Student: The target is a bacterial thioesterase domain-containing protein.

Its sequence is: MSHPALAPLLPPDNGFRSLLGFRVLSWGDGRASIELEIGPQHLNAAGVLHGGVYAALLDAACGLCGTWRPLGETPRACVTLSLTTSFTRQISAGRICAVATRRSQGRRIYHASAEVLDEQQRLLAFGEACLRYRGAPE

The starting minibinder is: SEDDLTLEEVLELANFYVNLAVFEAYHNKPYDFDEDDEEIDEKIAEEAKEIFKEIVKKALEPYEEQERRNQ

Predicted starting complex, target first:
């Protein structure tokens, strides 16, 4: 969702998202997707994508999918309480996408699941998270 | 063209980036059982309002001269 015309207007991009280099592709109520272009900094010593990168993308996508608010509403915040990660396929280059869906929501806690896919839509990793909303429920 | 965003597009993009800014400010912050939920709500609302206003203000400034944009 990056727009070149808005790049100079963006809030400072700092911290973990900038460090890893992923970007948000789509974001809405109960769903989010993010993309990462694999670079040398993401690989382990064996030359394949580091397991920690999968976990980071799953965590971010799960957190995003439950927090979107439309125009006119106050944004929400969350914290991840737990995250599982299962690795199914190796990859060393190209673009990967993490897609998350909210699976259940209580007053303070929501659960999400996510997958990491390659450009051919093959499964690379998947996981689920339990997240807590910060602040008061709506 | 590449520089011609409608007001509606500006507002939607501003909303997108406000959501992202709030997410990044709080998602990886460790949970603190002593946090005051009402205080957090007030901080989020105030920060979100200010970020939104700044993005929209910057997007709607006139494109007259370079020096006005560089100040």
């Amino acid at each position: 969702m990056s727009h070149p015309a808005l790049a100079p207007l963006l809030p400072p991009d700092n911290g973990f998202r900038s460090l890893l280099g992923f970007r948000v592709l789509s974001w809405g109520d109960g769903r989010a997707s993010i993309e990462l272009e694999i670079g040398p900094q993401h690989l382990n010593a064996a030359g394949v994508l580091h397991g920690g990168v999968y976990a980071a993308l799953l965590d971010a996508a799960c957190g995003l999918c439950g927090t979107w608010r439309p125009l006119g509403e106050t944004p929400r915040a969350c914290v991840t309480l737990s995250l599982t990660t299962s690795f199914t396929r190796q990859i060393s280059a190209g673009r990967i996408c993490a897609v998350a869906t909210r699976r259940s929501q209580g007053r303070r806690i929501y659960h999400a699941s996510a997958e990491v896919l390659d450009e051919q839509q093959r499964l690379l990793a998947f996981g689920e998270a339990c997240l807590r909303y910060r602040g008061a429920p709506e | 063209s590449e520089d011609d965003l409608t007001l509606e597009e500006v507002l939607e993009l501003a909303n997108f980036y406000v959501n992202l800014a709030v997410f990044e400010a709080y998602h990886n912050k460790p949970y603190d059982f002593d946090e005051d939920d009402e205080e957090i709500d007030e901080k989020i609302a105030e920060e979100a309002k200010e970020i939104f206003k700044e993005i929209v203000k910057k997007a709607l400034e006139p494109y007259e001269e370079q020096e006005r944009r560089n100040q």

Tutor: All structures and binding effects here are computed, and only experiments could confirm them.

Student: The first candidate makes the swaps L20W and V22D in the binder's first helix. L20 rests against the target's R17 and W27, and V22 against its P75. What happens?

Tutor: The pair is expected to reduce affinity sharply, so the starting design remains the baseline. The binder can no longer be placed reliably, leaving no new contacts to inspect. Tryptophan may be too bulky, or aspartate may dislike a nonpolar neighbor.

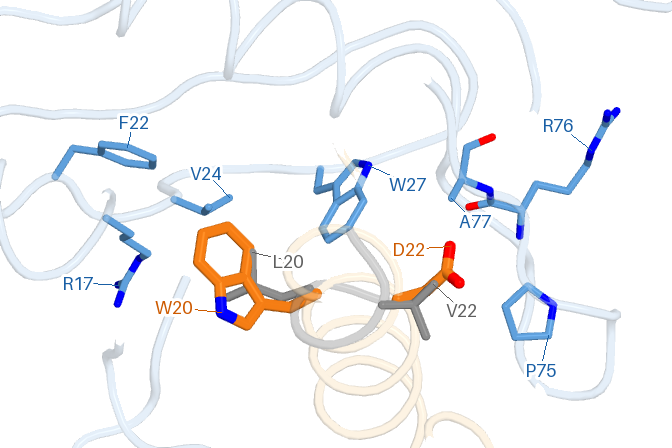
L20W and V22D near target R17, W27 and P75, with old side chains gray, new ones orange and target residues blue. In every panel, a dashed line is a polar contact in that particular model; some don't hold up in repeat predictions, and the text doesn't count them.

Student: What about P62V, in the second helix? The proline has no consistent contact with the target.

Tutor: It is computed to be favorable and joins the baseline. Valine meets target A5 and L6, while binder N28 gains a backbone hydrogen bond with target C78. The added hydrophobic contact probably helps, and removing proline may steady the helix.

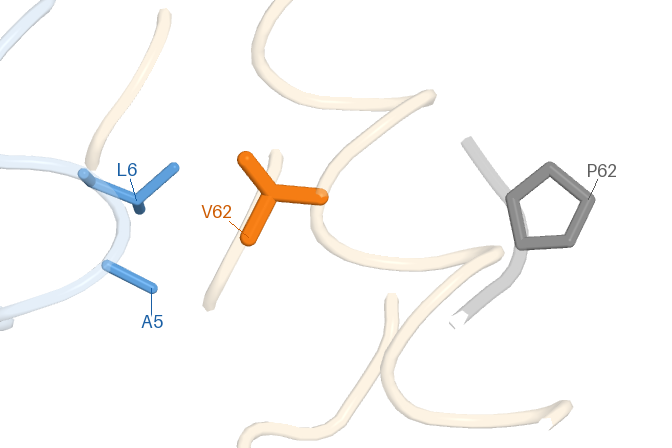
P62V beside target A5 and L6, with the old binder overlaid on the new pose.

Student: Next come Y17V and I44Q, one in each helix. Y17 touches target L6, L9 and L10, and I44 lies against target R134 and G135.

Tutor: Together they are computed to be strongly unfavorable and are dropped. Valine keeps target L9 and L10 but loses L6. Glutamine hydrogen-bonds to target R134, yet binder D37 and D41 lose their salt bridges to that arginine, and D41 also loses target R132. Those broken charge pairs may explain the result, though neither swap is isolated.

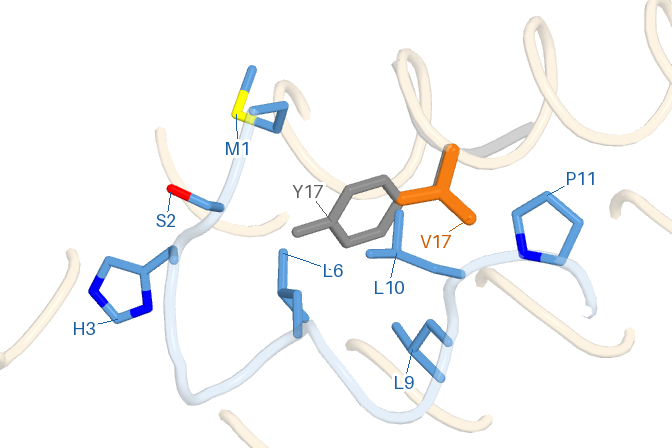
Y17V near target L6, L9 and L10.

Student: And N28Q, in the loop between the helices? The asparagine hydrogen-bonds to target D59 and the backbones of target C78 and T80.

Tutor: That is expected to reduce affinity, so N28 stays. Glutamine only grazes those residues and target V79. It offers the same amide, so its extra methylene presumably spoils a closely fitted hydrogen-bond geometry.

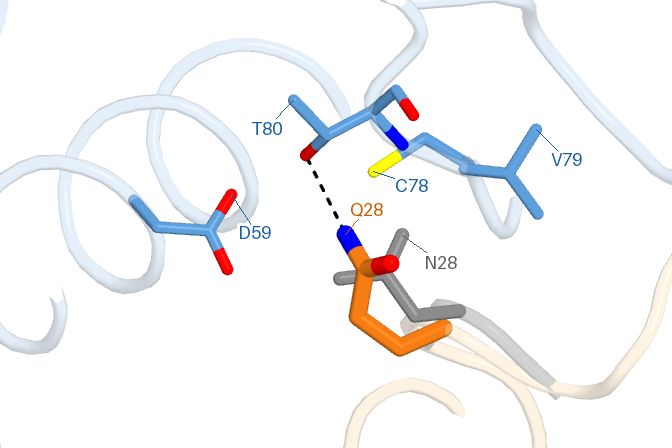
N28Q beside target D59, C78, V79 and T80.

Student: How does K49L fare? This second-helix lysine just brushes target T74.

Tutor: Predicted affinity is essentially unchanged, and the baseline stands. Leucine finds no lasting contact, so the added hydrophobic surface apparently has nothing to cover.

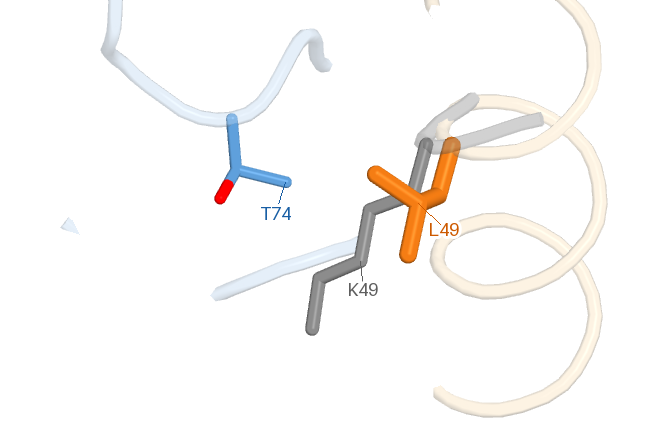
K49L near target T74.

Student: Consider L13I with F23V, both in the first helix. L13 contacts target M1, H3 and L6, while F23 sits against target A60, G63 and L64.

Tutor: This candidate is computed to be about neutral and is not adopted. Isoleucine keeps target M1 and L6, and valine touches target W27 in place of the ring's partners. Binder A48 also picks up target P75. Gains may offset losses, but the contacts don't settle it.

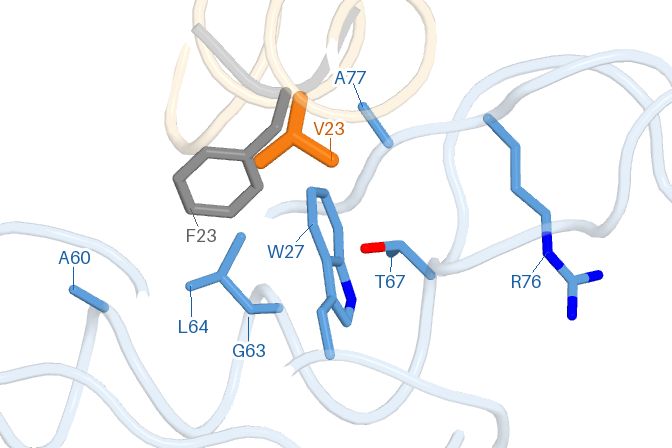
F23V among target W27, A60, G63 and L64.

Student: What if F23T replaces that same ring, alongside L5F? L5, in the binder's opening loop, touches target H3.

Tutor: The combination is computed to be unfavorable and is set aside. F5 still touches target H3. Threonine keeps target L64 and hydrogen-bonds to T67, but gives up A60 and G63, and binder N28 loses its backbone bond to target C78. Since the similarly sized valine is tolerated, polarity may suit this patch poorly, although L5F could also be responsible.

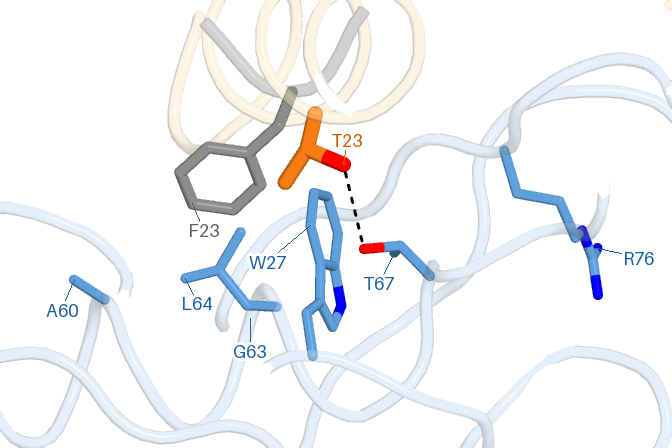
F23T among target A60, G63, L64 and T67.

Student: What does Y26F do? The tyrosine ends the first helix, in glancing contact with target A77 and C78.

Tutor: Little change in affinity is expected, so Y26 remains. Phenylalanine settles against target A77, and the missing hydroxyl seems to matter little.

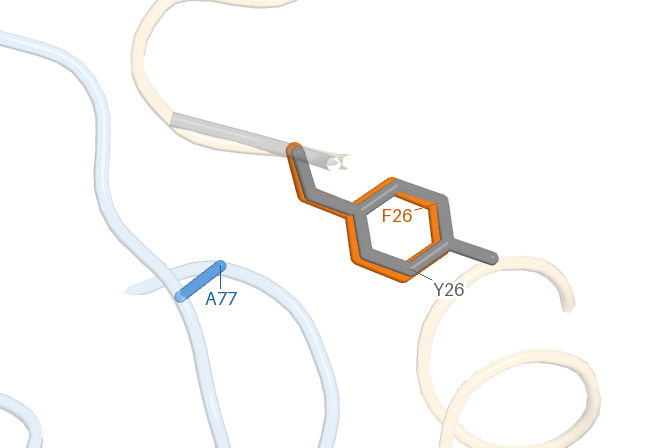
Y26F beside target A77.

Student: Now take Y17A with E38D. Y17 covers target L6, L9 and L10, whereas E38, in the second helix, has no regular partner.

Tutor: These swaps are expected to enhance affinity, and both enter the baseline. Alanine keeps only target L9, which binder A59 now also reaches, and D38 forms a salt bridge with target R108. The new charge pair may help, as may a closer fit around alanine, but their shares can't be separated. The tyrosine looks dispensable, which casts suspicion on I44Q in the earlier pair.

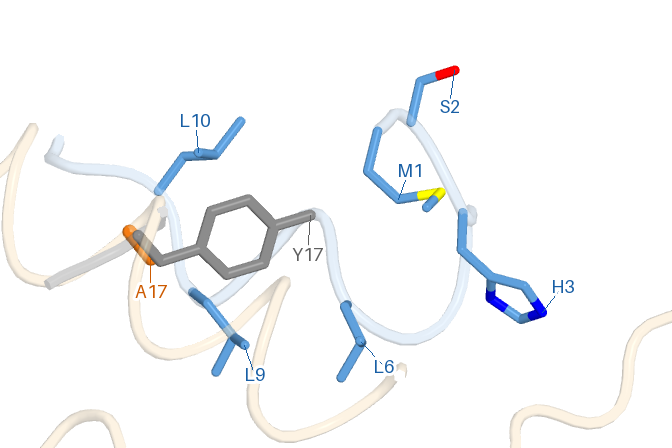
Y17A near target L6, L9 and L10.

Student: And Y31E, in the connecting loop? The tyrosine only skims target R134.

Tutor: It is computed to be roughly neutral and is left out. Glutamate does form a salt bridge with target R134. Perhaps the cost of shedding water cancels the attraction, or the binder's other acids already satisfy that arginine.

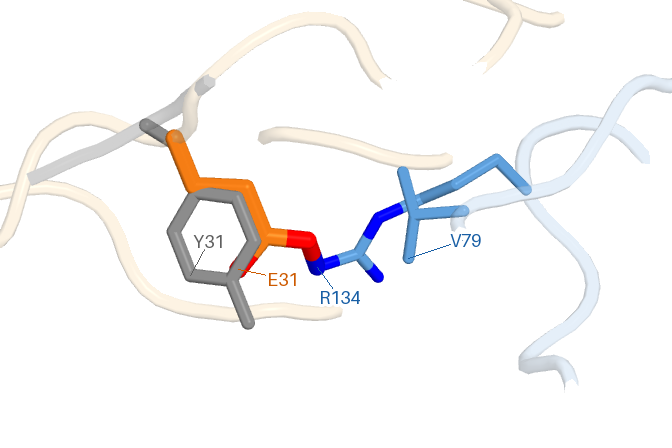
Y31E near target V79 and R134.

Student: How about A21Y and F23W in the first helix? A21 touches target P11, and F23 still faces target A60, G63 and L64.

Tutor: A large reduction in affinity is expected, so neither is kept. Tyrosine retains target P11, while tryptophan reaches target F22 and W27 as well as A60 and L64. Elsewhere contacts shift, and binder D37 loses its salt bridge to target R134. Two larger side chains may push the binder out of position, though either could dominate.

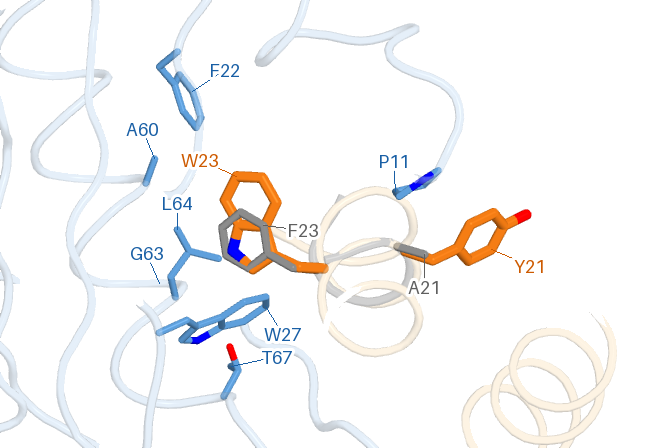
F23W and A21Y with target P11, F22, W27, A60 and L64.

Student: What follows from H27R? This loop histidine leans on target D59 and C78.

Tutor: The swap is computed to be unfavorable, and histidine stays. Arginine makes a salt bridge with target D59 and hydrogen-bonds to its backbone. However, binder N28 loses its bonds to target D59 and C78, and binder D37 its bridge to target R134. The long side chain probably displaces more than it supplies.

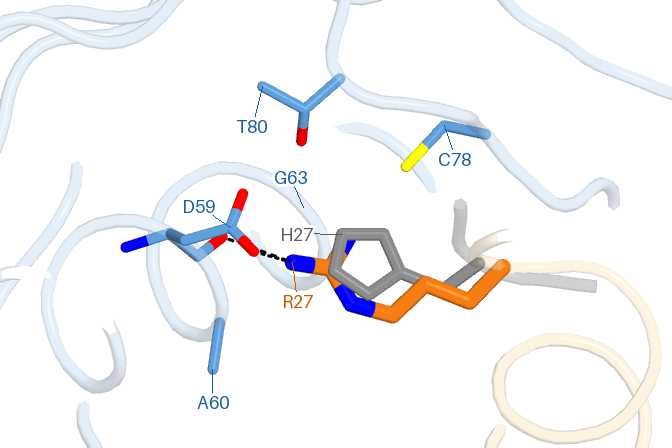
H27R beside target D59, C78 and T80.

Student: Then there are E24D and E35L. E24, in the first helix, forms a salt bridge with target R17, and E35, in the loop, has no persistent contact.

Tutor: Enhanced affinity is expected, making this candidate the baseline. Aspartate preserves the bridge and adds contact with target N14, while L35 finds no partner. Binder L13 gains target A5 and L9, and binder H27 hydrogen-bonds to target D59. The shorter acid may seat the helix better, though an indirect effect of E35L is possible.

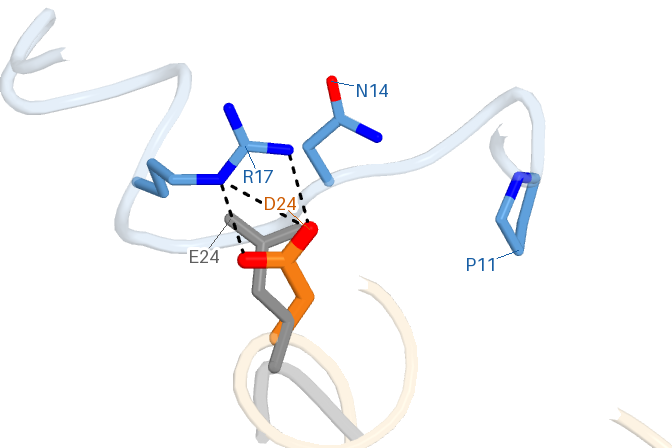
E24D near target P11, N14 and R17.

Student: Suppose D24E is paired with A45M. D24 engages target N14 and R17, and A45, in the second helix, lies against target G135 and A136.

Tutor: That is computed to be highly unfavorable, and the baseline holds. Glutamate keeps target R17 but loses N14, and methionine touches target T74 and G135 but not A136. Binder H27 also loses its hydrogen bonds to target D59 and C78. Restoring the longer acid may cost something, and methionine may crowd a spot suited to alanine.

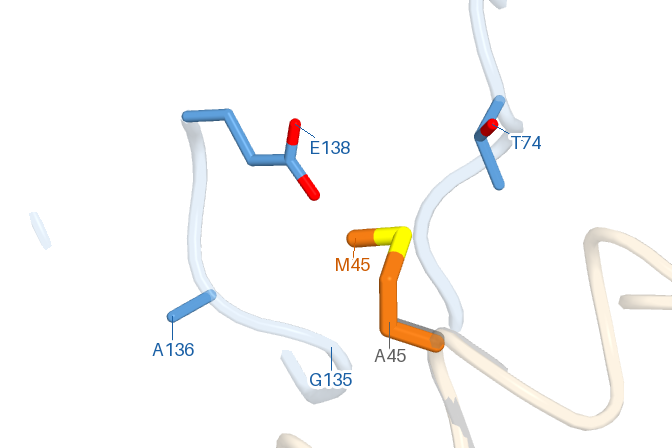
A45M near target T74, G135 and A136.

Student: What of N15F with L20D, in the first helix? N15 hydrogen-bonds to the backbone of target R69 and touches its L71. L20 nestles among target L10, R17 and W27.

Tutor: They are expected to reduce affinity greatly and are discarded. No dependable bound arrangement emerges, so any explanation is tentative. Phenylalanine cannot make the amide's hydrogen bond, and aspartate puts charge into a largely nonpolar site, despite the nearby arginine.

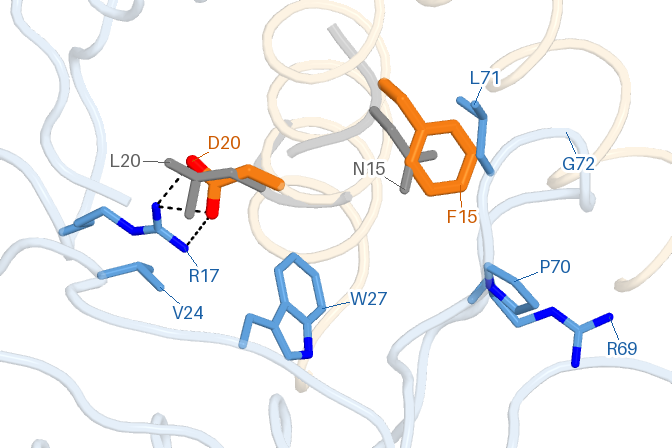
N15F and L20D with target R17, W27, R69 and L71.

Student: And P30Y? This loop proline makes no sustained contact with the target.

Tutor: Computed affinity hardly moves, so proline is retained. Tyrosine lies against target V79 and T80 and hydrogen-bonds to the latter's backbone, but binder H27 loses its bonds to target D59 and C78. This looks like an even trade.

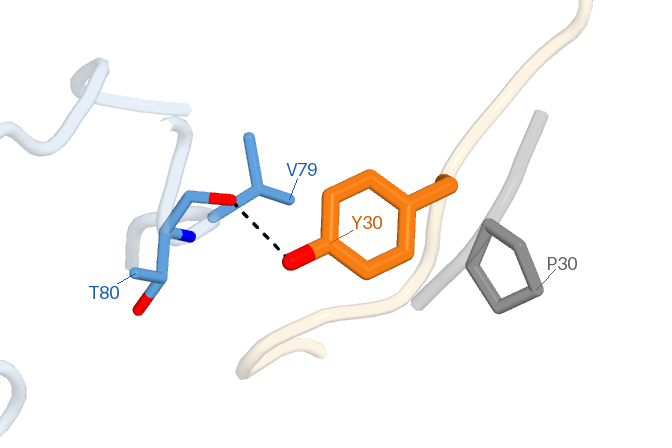
P30Y beside target V79 and T80.

Student: Which design comes out best overall?

Tutor: The one carrying Y17A, E24D, E35L, E38D and P62V, which is computed to be far more favorable than the start.

Its sequence is: SEDDLTLEEVLELANFAVNLAVFDAYHNKPYDFDLDDDEIDEKIAEEAKEIFKEIVKKALEVYEEQERRNQ

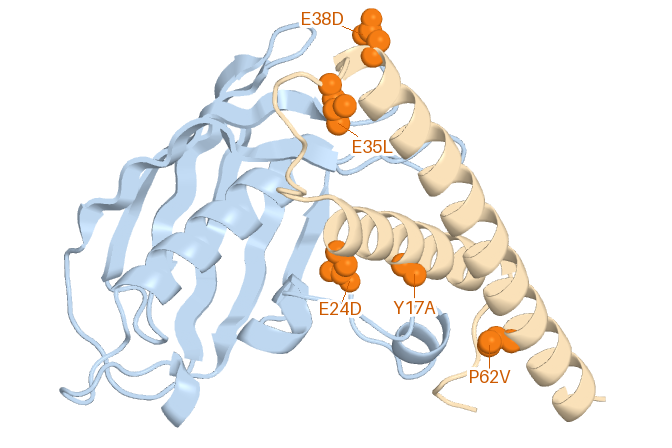
The final complex, with the target pale blue, the binder pale orange and side chains that differ from the start as orange spheres.

Student: So what does this target want from a binder?

Tutor: The predictions favor a largely hydrophobic face on the first helix. Binder L13 and F16 cover the target's N-terminal region, L20 meets its L10 and W27, V22 its P75, and F23 its A60, G63 and L64. Alanine suffices at binder position 17, and valine at 62 extends the nonpolar contact to target A5 and L6.

They also favor compact polar groups in precise places. Binder N15 and N19 bond to the backbone of target R69, while H27 and N28 engage target D59 and C78. Aspartates face the target's arginines: binder D24 pairs with R17, D38 with R108, and D37 and D41 with R132 and R134. Nearby, binder I44 and A45 lie against target G135.

They argue against lengthening binder residues 27 and 28. Less certainly, because the swaps come in pairs, they discourage extra bulk at 15, 20, 21, 23 and 45, and polar or charged groups at 20, 22, 23 and 44. A new salt bridge or hydrogen bond is not expected to enhance affinity automatically, especially when it disrupts those already in place.